# Substitutions in a minibinder against a 5-oxoprolinase subunit B family protein

The target is a 5-oxoprolinase subunit B family protein from Actinomycetes.

Target sequence: PEATPDPVVLPVVFDGPDLAEVARLVGLAVPELVRALTAAELTVAFGGFAPGFGYLTGLLPELHVPRRATPRTRVPAGAVALAGEFAGVYPRASPGGWQLVGRTDAVLFDVQREPPALLRPGVPVRFREVS

Starting minibinder sequence: DKYVQYIYLVIMIAKSVKKRGGTFEDFLKMAKEIIKDVPEEDRELFREVFEENKERIMNEVMAMR

Here is the predicted structure of the unmutated complex.
């Protein structure tokens, strides 16, 4: 039988500054939103402009939210975020307009690692809530 | 070479759209969203790459079986 690769499991503290707003936009209580995000079976669709950034697909349509009207001038490294149909993780501090729902300490890109990017097209991904 | 790097990104966007059964219109819509994530100093280059290559890339990706 075809082997199903184990997902990359990203530990996430869901304390992002946009978490409550995203919950409101999608009509869920915050704990319900967190459960829906951790239940999502995500896949890396493609890499972004930054080493280690992956666009994650697989969110239920009701979890699709618009980018912020005004992007932040600085989003911290490790920020877990949503935009349109995608989830993603900012690998470095950068400007960005995605809705920030949490943070992870996962190392998204490391030149000492083989391969260096954790999130590569086709890799299955899950979020796991941590405290 | 940033032009080449953005060519690869456009190819990957097209492949993602194809994998999901999307059309050329879906490819255009996705590119309009993705440019918002491109660093501001690179957006003009990304637009140039996309506009010069979008039809060729989507046609080539769709022809892949």

All structures here are computed models of the binder with its target, and all binding outcomes are predictions rather than measurements.

## Helices 1 and 2 at the target's aromatic residues

Trial 1 makes the substitution Y6H in the binder, and the complex is predicted to form about as readily as before. Y6, in helix 1, only grazes F49 in a loop of the target. Histidine rests against that ring, and binder L9 also gains contact with it, while binder D37 loses contact. These shifts may offset one another. The starting design remains the parent sequence, on which the next trial is built.

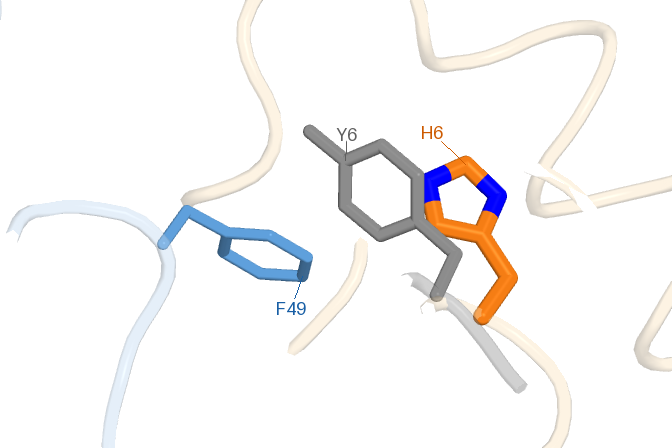
Y6H beside target F49, with the old side chain in gray, the new one in orange and the target in blue. Only one of the repeated predictions is pictured each time, with dashes for its possible hydrogen bonds; a bond that most other predictions lack is treated as absent in the text.

Trial 2 introduces D37T, which in the model leaves the binder far worse at binding the target. D37, in helix 2, lies against target F49, Y55 and W98, hydrogen bonds to the last two, and forms a salt bridge with target R67. The variant has no reliable docked arrangement, so its contacts cannot be read. Threonine is uncharged and branches close to the backbone, and it probably cannot replace a carboxylate that serves several partners at once. The parent sequence keeps D37.

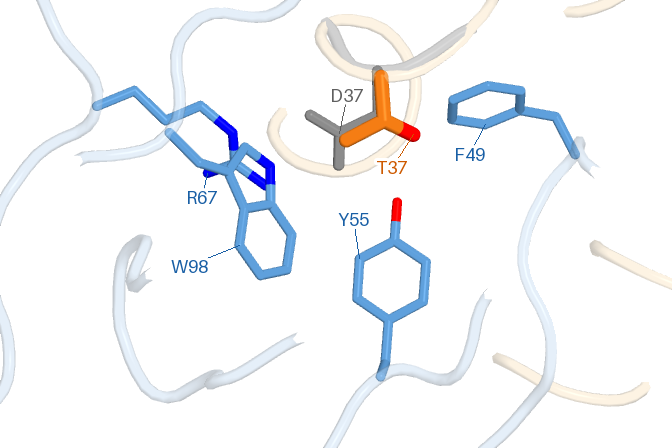
D37T superimposed on the parent's pose, with target F49, Y55, R67 and W98.

In trial 3, the predicted outcome of L9M is an improvement in engagement of the target. Leucine at this helix 1 position touches only target F46, whereas methionine also reaches target F49 and Y55. Its longer, unbranched side chain can bend between aromatic rings, which plausibly buries more nonpolar surface. The L9M variant becomes the parent sequence.

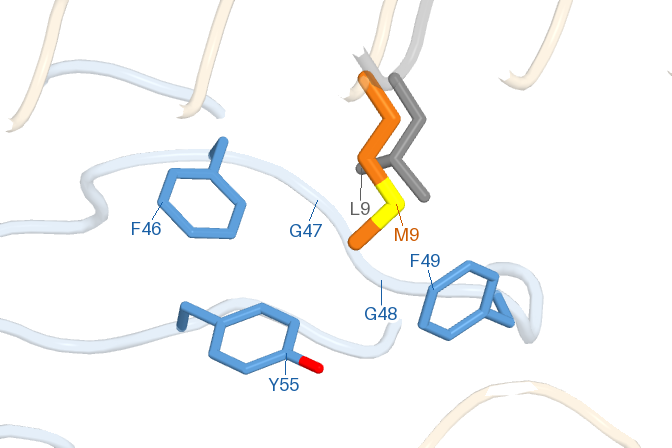
L9M with target F46, G47, G48, F49 and Y55.

Trial 4 combines M9F/M12E/V38W, and against the parent sequence this variant is predicted to be much the weaker binder. In the parent, binder M9 meets three target rings, M12 lies on target F46 and P121, and V38, in the loop after helix 2, touches target F49. The model finds no dependable placement for the variant. Two bulky rings may crowd the interface, and glutamate puts a charge beside nonpolar surface, but these effects cannot be separated. None of the substitutions is kept.

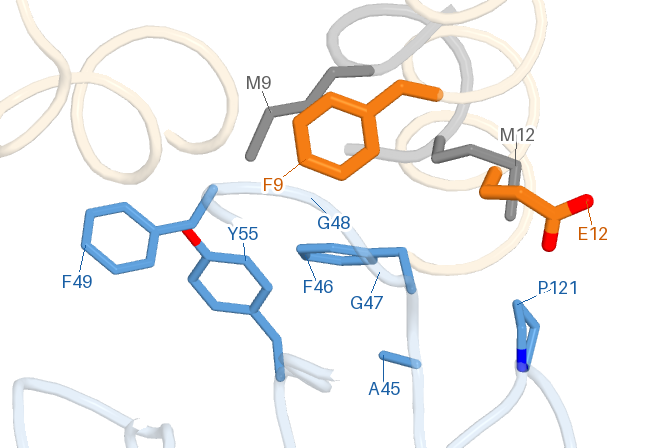
M9F and M12E among target residues including F46, F49, Y55 and P121.

## Helix 2 around target R67 and F86

Trial 5 tests E33T, and the computed verdict is reduced binding. Binder E33, one helical turn from D37, forms a second salt bridge with target R67. Threonine is shorter and neutral, and makes only glancing contact with the arginine. Loss of the charge pair is the likely cause, and E33 stays.

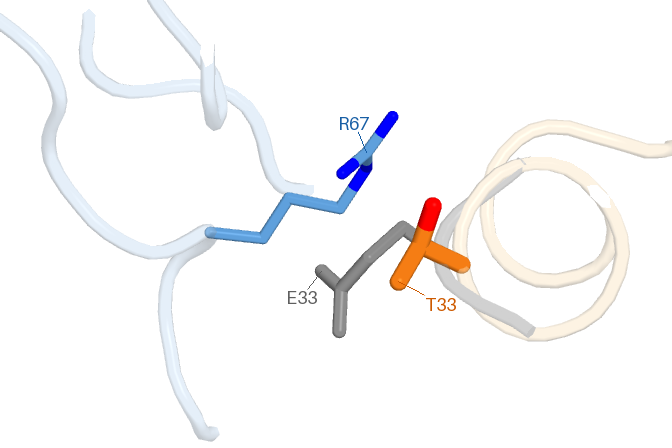
E33T beside target R67.

In trial 6, prediction places M9L/M12E/D37E far below the parent sequence. The variant does not settle into a trustworthy complex. It gives up the reach of binder M9, puts a charge where M12 meets target F46 and P121, and lengthens the acid that binds target Y55, R67 and W98. Any of these could contribute, and all are discarded.

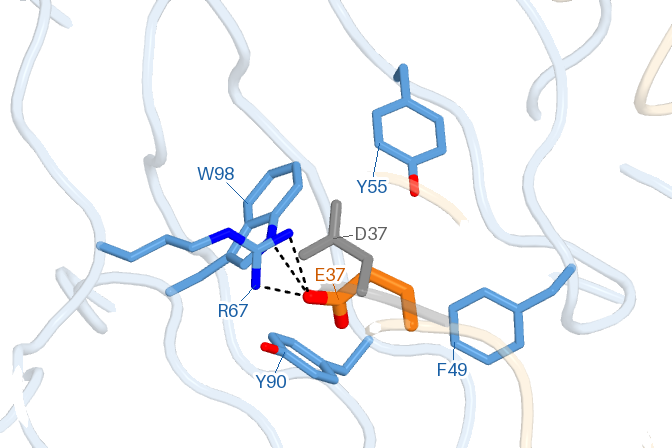
D37E with target F49, Y55, R67, Y90 and W98.

Trial 7 makes M9L/I34W/D37F, upon which the complex is expected to form far less readily. Binder I34, in helix 2, normally nestles against target F46, F49 and Y55, where tryptophan would need much more room. Phenylalanine at 37 can supply neither the hydrogen bonds nor the salt bridge of aspartate. With no credible pose to inspect, both explanations remain inferences, and the return to L9 may add to the loss. The parent sequence is unchanged.

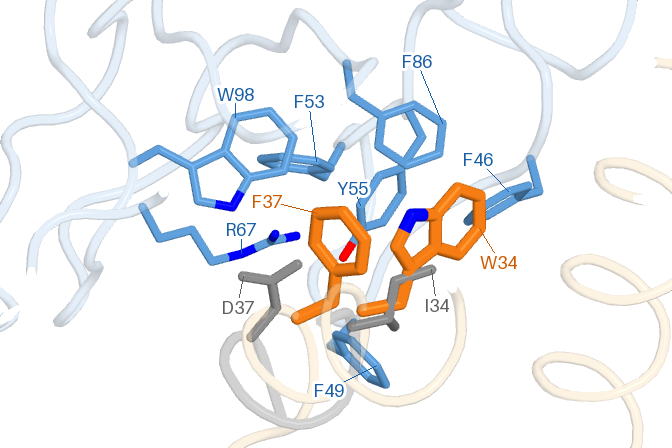
D37F and I34W superimposed on the parent's pose, with target residues including F46, Y55, R67 and W98.

In trial 8, M9L/D37E appears in the model to leave the binder far worse at binding, again without a reliable complex. Since M9L restores the original leucine, this variant is simply the starting design with D37E. The starting design does dock, which points to glutamate as the main problem. It retains the charge, but its extra methylene probably shifts the carboxylate out of register with target Y55, R67 and W98. The variant is dropped.

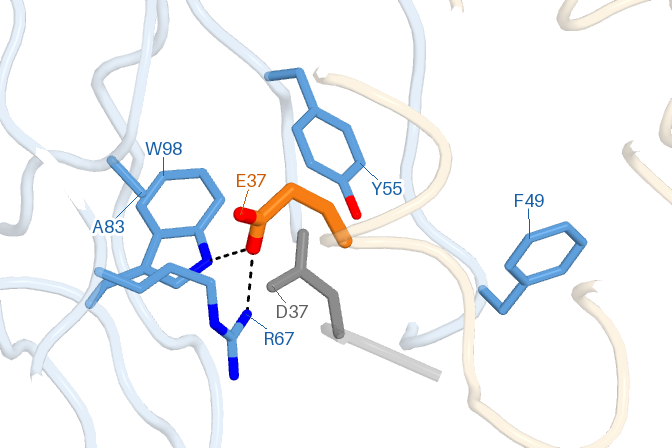
D37E with target F49, Y55, R67, A83 and W98.

For trial 9, the computed outcome of M9F/E33V/D37S is a large loss of engagement. No well-defined complex emerges. Valine and serine remove both of the binder's salt bridges to target R67, while phenylalanine replaces a flexible methionine with a rigid ring. Trials 2 and 5 suggest that losing the acids could be enough, so little can be concluded about F9. The parent sequence stands.

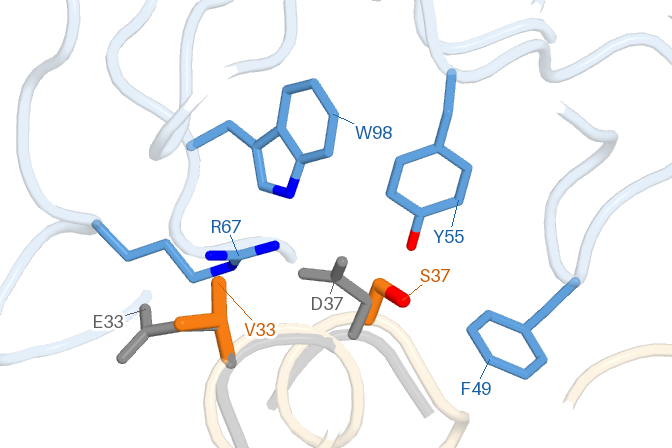
D37S and E33V superimposed on the parent's pose, with target F49, Y55, R67 and W98.

Trial 10 introduces I13L/E33I/D37M, giving a variant predicted to be a far weaker binder than the parent sequence. Its position on the target is uncertain. Nonpolar side chains at 33 and 37 would leave target R67 without its acidic partners, so this aromatic-rich site seems to need more than hydrophobicity. The effect of I13L, at a helix 1 contact with target F46, is hidden by the other two substitutions. None is carried forward.

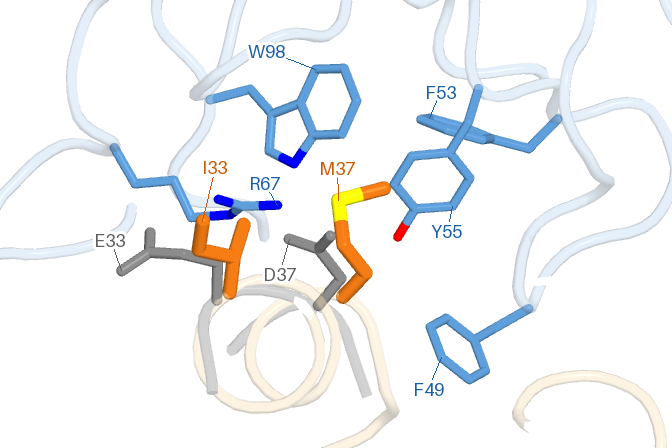
D37M and E33I superimposed on the parent's pose, with target F49, F53, Y55, R67 and W98.

In trial 11, the modeled verdict on M30L is essentially unchanged binding. Methionine and leucine at this helix 2 position both lie against target F86. The contact apparently accepts either medium-sized nonpolar side chain, and the parent sequence keeps M30.

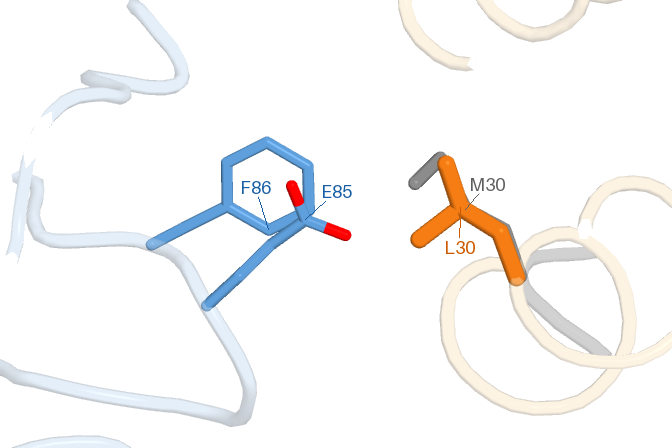
M30L beside target E85 and F86.

## The target's strands and the binder's helix 1

In trial 12, prediction places M12Q/S16F/I35G far above the parent sequence. Binder S16 touches only target F46, but phenylalanine spreads across target A45, F46, T57 and F86, all in strands. Q12 retains just a slight contact with target F46, and position 35 has no consistent target contact before or after. Elsewhere, binder I34 gains target F86, and M9 loses target Y55.

Covering more strand surface with a large ring is the most plausible source of the gain, although no variant tests S16F alone. All three substitutions enter the parent sequence.

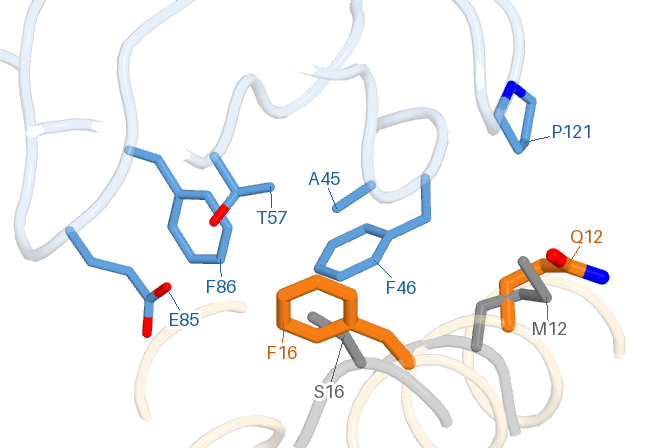
S16F and M12Q with target A45, F46, T57, E85, F86 and P121.

Trial 13 applies M9L/D37E to this new parent sequence, and the complex is predicted to form far less readily. This time the contacts can be read. Binder E37 keeps the salt bridge to target R67 and the hydrogen bond to W98, but loses the hydrogen bond to Y55. L9 touches target F46, where M9 now reaches G48 and F49. Binder I34 and V38 both lose target F49, and I34 also loses F86. The longer acid may displace its neighbors, though M9L may share responsibility. Neither is kept.

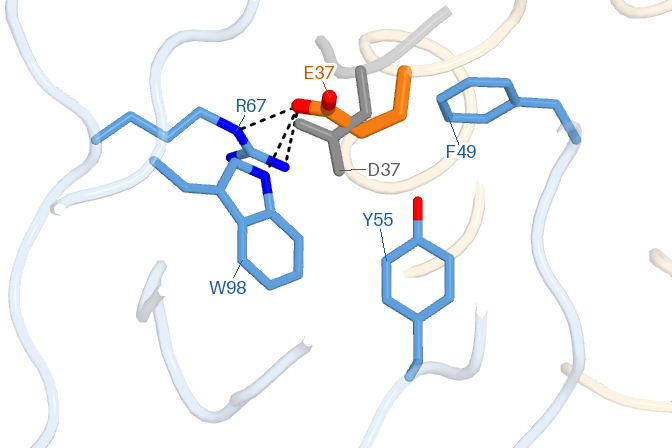
D37E with target F49, Y55, R67 and W98.

In trial 14, D1S/V10L appears to leave the modeled binder better at binding the target. Neither the binder's first residue nor position 10, in helix 1, makes lasting contact with the target in either form. The only addition is that binder E33 now lies against target R67 as well as pairing with its charge. The contacts do not really explain the gain, which may be indirect. Both substitutions join the parent sequence.

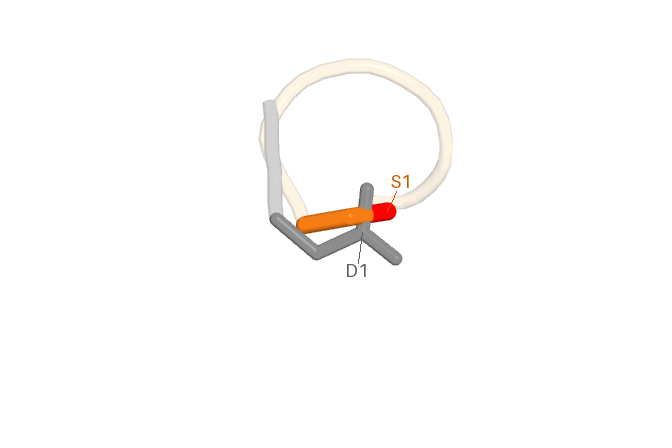
D1S, with no target residue near enough to be drawn.

For trial 15, the predicted outcome of Y6F/Q12Y/I34L is a loss of engagement. Binder F6 touches target F49 as tyrosine does, and Y12 makes fuller contact with target F46 than glutamine. L34 keeps target F46, Y55 and F86 but loses F49, as does binder P39. Binder M9 trades target G48 for F46 and Y55. Poorer coverage of the target's G48 and F49 loop may outweigh the new contacts, but no single substitution can be blamed. The parent sequence is retained.

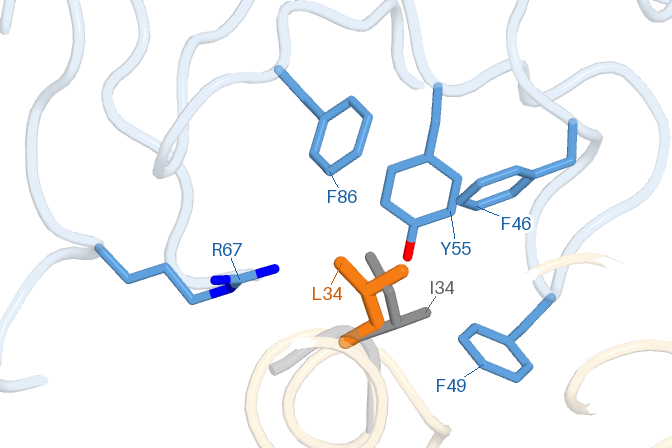
I34L with target F46, F49, Y55, R67 and F86.

## The polar contacts and the surroundings of target F49

Trial 16 combines F16E/D37N, and the variant is expected to be much the weaker binder versus the parent sequence. Binder E16 still touches target A45 and F46, but loses T57 and brings a charge to a largely nonpolar surface. N37 hydrogen bonds to target Y55, R67 and W98, yet as a neutral amide it cannot form the salt bridge. Target F49 loses contact with binder residue 37, P39 and the binder's own F46, in helix 3. Both substitutions plausibly carry a cost, and both are set aside.

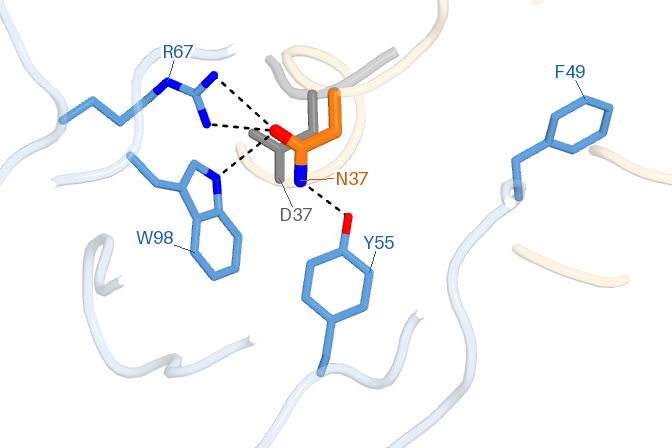
D37N with target F49, Y55, R67 and W98.

In trial 17, the computed verdict on Y6W/R20H/E33Y is greatly reduced binding. Binder W6 still meets target F49, but H20, in helix 1, loses the salt bridge that arginine makes with target E85. Y33 lies against target R67 and F86 and forms backbone-involving hydrogen bonds with target R67, A83 and G84, yet it gives up a second salt bridge. Binder K36 also sits close to the like charge of target R67. The new contacts apparently fail to repay these electrostatic costs, and the parent sequence stays as it is.

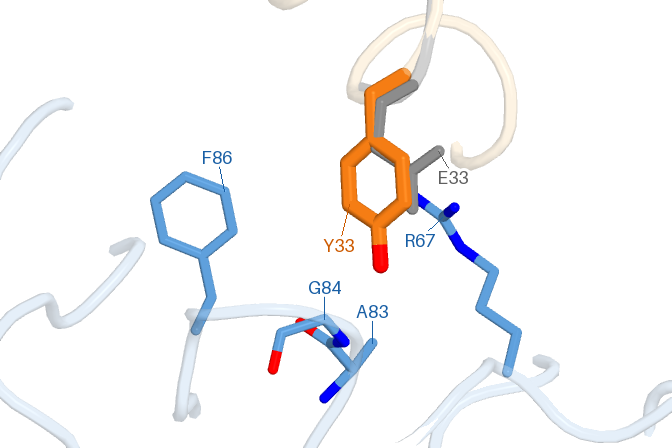
E33Y with target R67, A83, G84 and F86.

In trial 18, prediction puts V17E/D37E far below the parent sequence, with no convincing docked arrangement. Binder V17, in helix 1, has no regular contact with the target, so a charge there might act through the binder's own fold. D37E again lengthens the acid facing target Y55, R67 and W98. The result agrees with the other glutamate variants at 37, though V17E may contribute. Neither is adopted.

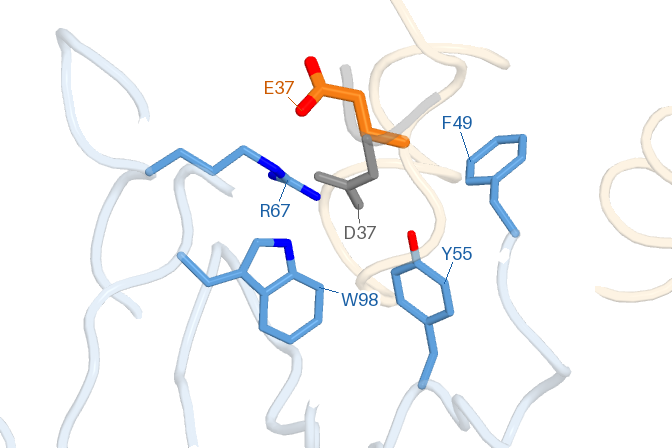
D37E superimposed on the parent's pose, with target F49, Y55, R67 and W98.

Trial 19 makes F46W in the binder's helix 3, upon which the complex is predicted to form about as readily. Both rings rest against target F49, and the larger indole finds no additional partner on the target. The parent sequence keeps phenylalanine.

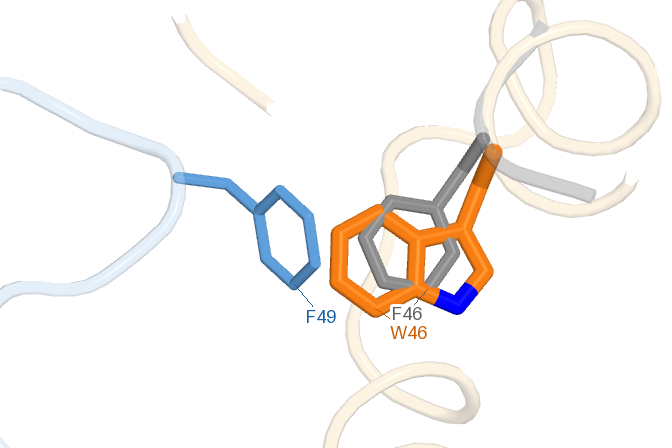
Binder F46W beside target F49.

## The interface as a whole

The best design is the one from trial 14, carrying D1S/L9M/V10L/M12Q/S16F/I35G. It is predicted to bind far better than the starting design, and its interface is modeled with confidence.

Final sequence: SKYVQYIYMLIQIAKFVKKRGGTFEDFLKMAKEIGKDVPEEDRELFREVFEENKERIMNEVMAMR

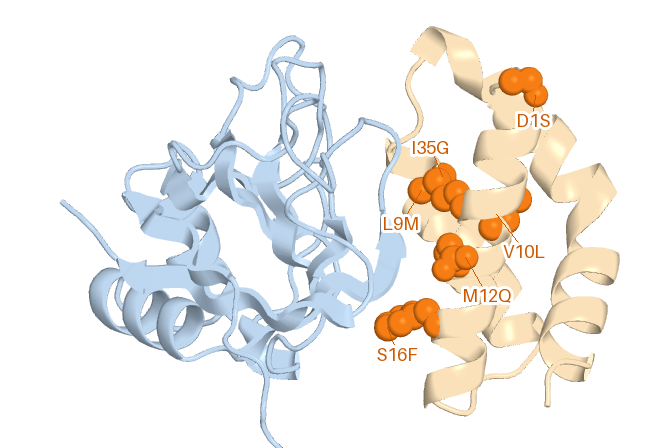
The final complex, with the target in pale blue, the binder in pale orange and side chains that differ from the start as orange spheres.

The predictions favor a binder that covers the target's aromatic residues while pairing precisely with nearby charges. Aspartate at binder position 37 is the clearest preference, since its length and charge appear to suit target Y55, R67 and W98 together. Every variant that replaces it, even with glutamate or asparagine, is predicted to bind far worse, although most carry other substitutions too. Glutamate at 33 is favored as a second partner for target R67. Arginine at 20 pairs with target E85, but is never tested alone.

For the nonpolar surface, the models favor flexible methionine at binder position 9, near target G48 and F49, and phenylalanine at 16, over target A45, F46 and T57. Isoleucine at 34 spans four target rings, and I13 adds contact with target F46. The evidence for positions 13, 16 and 34 comes from combined substitutions. There is more freedom at binder position 6 (tyrosine or histidine), 30 (methionine or leucine) and 46 (phenylalanine or tryptophan).

The predictions argue against removing or lengthening the acid at 37 and against trading salt bridges for extra packing. More tentatively, they disfavor placing charge against target F46, crowding positions 9, 34 and 38 with large rings, and uncovering target F49.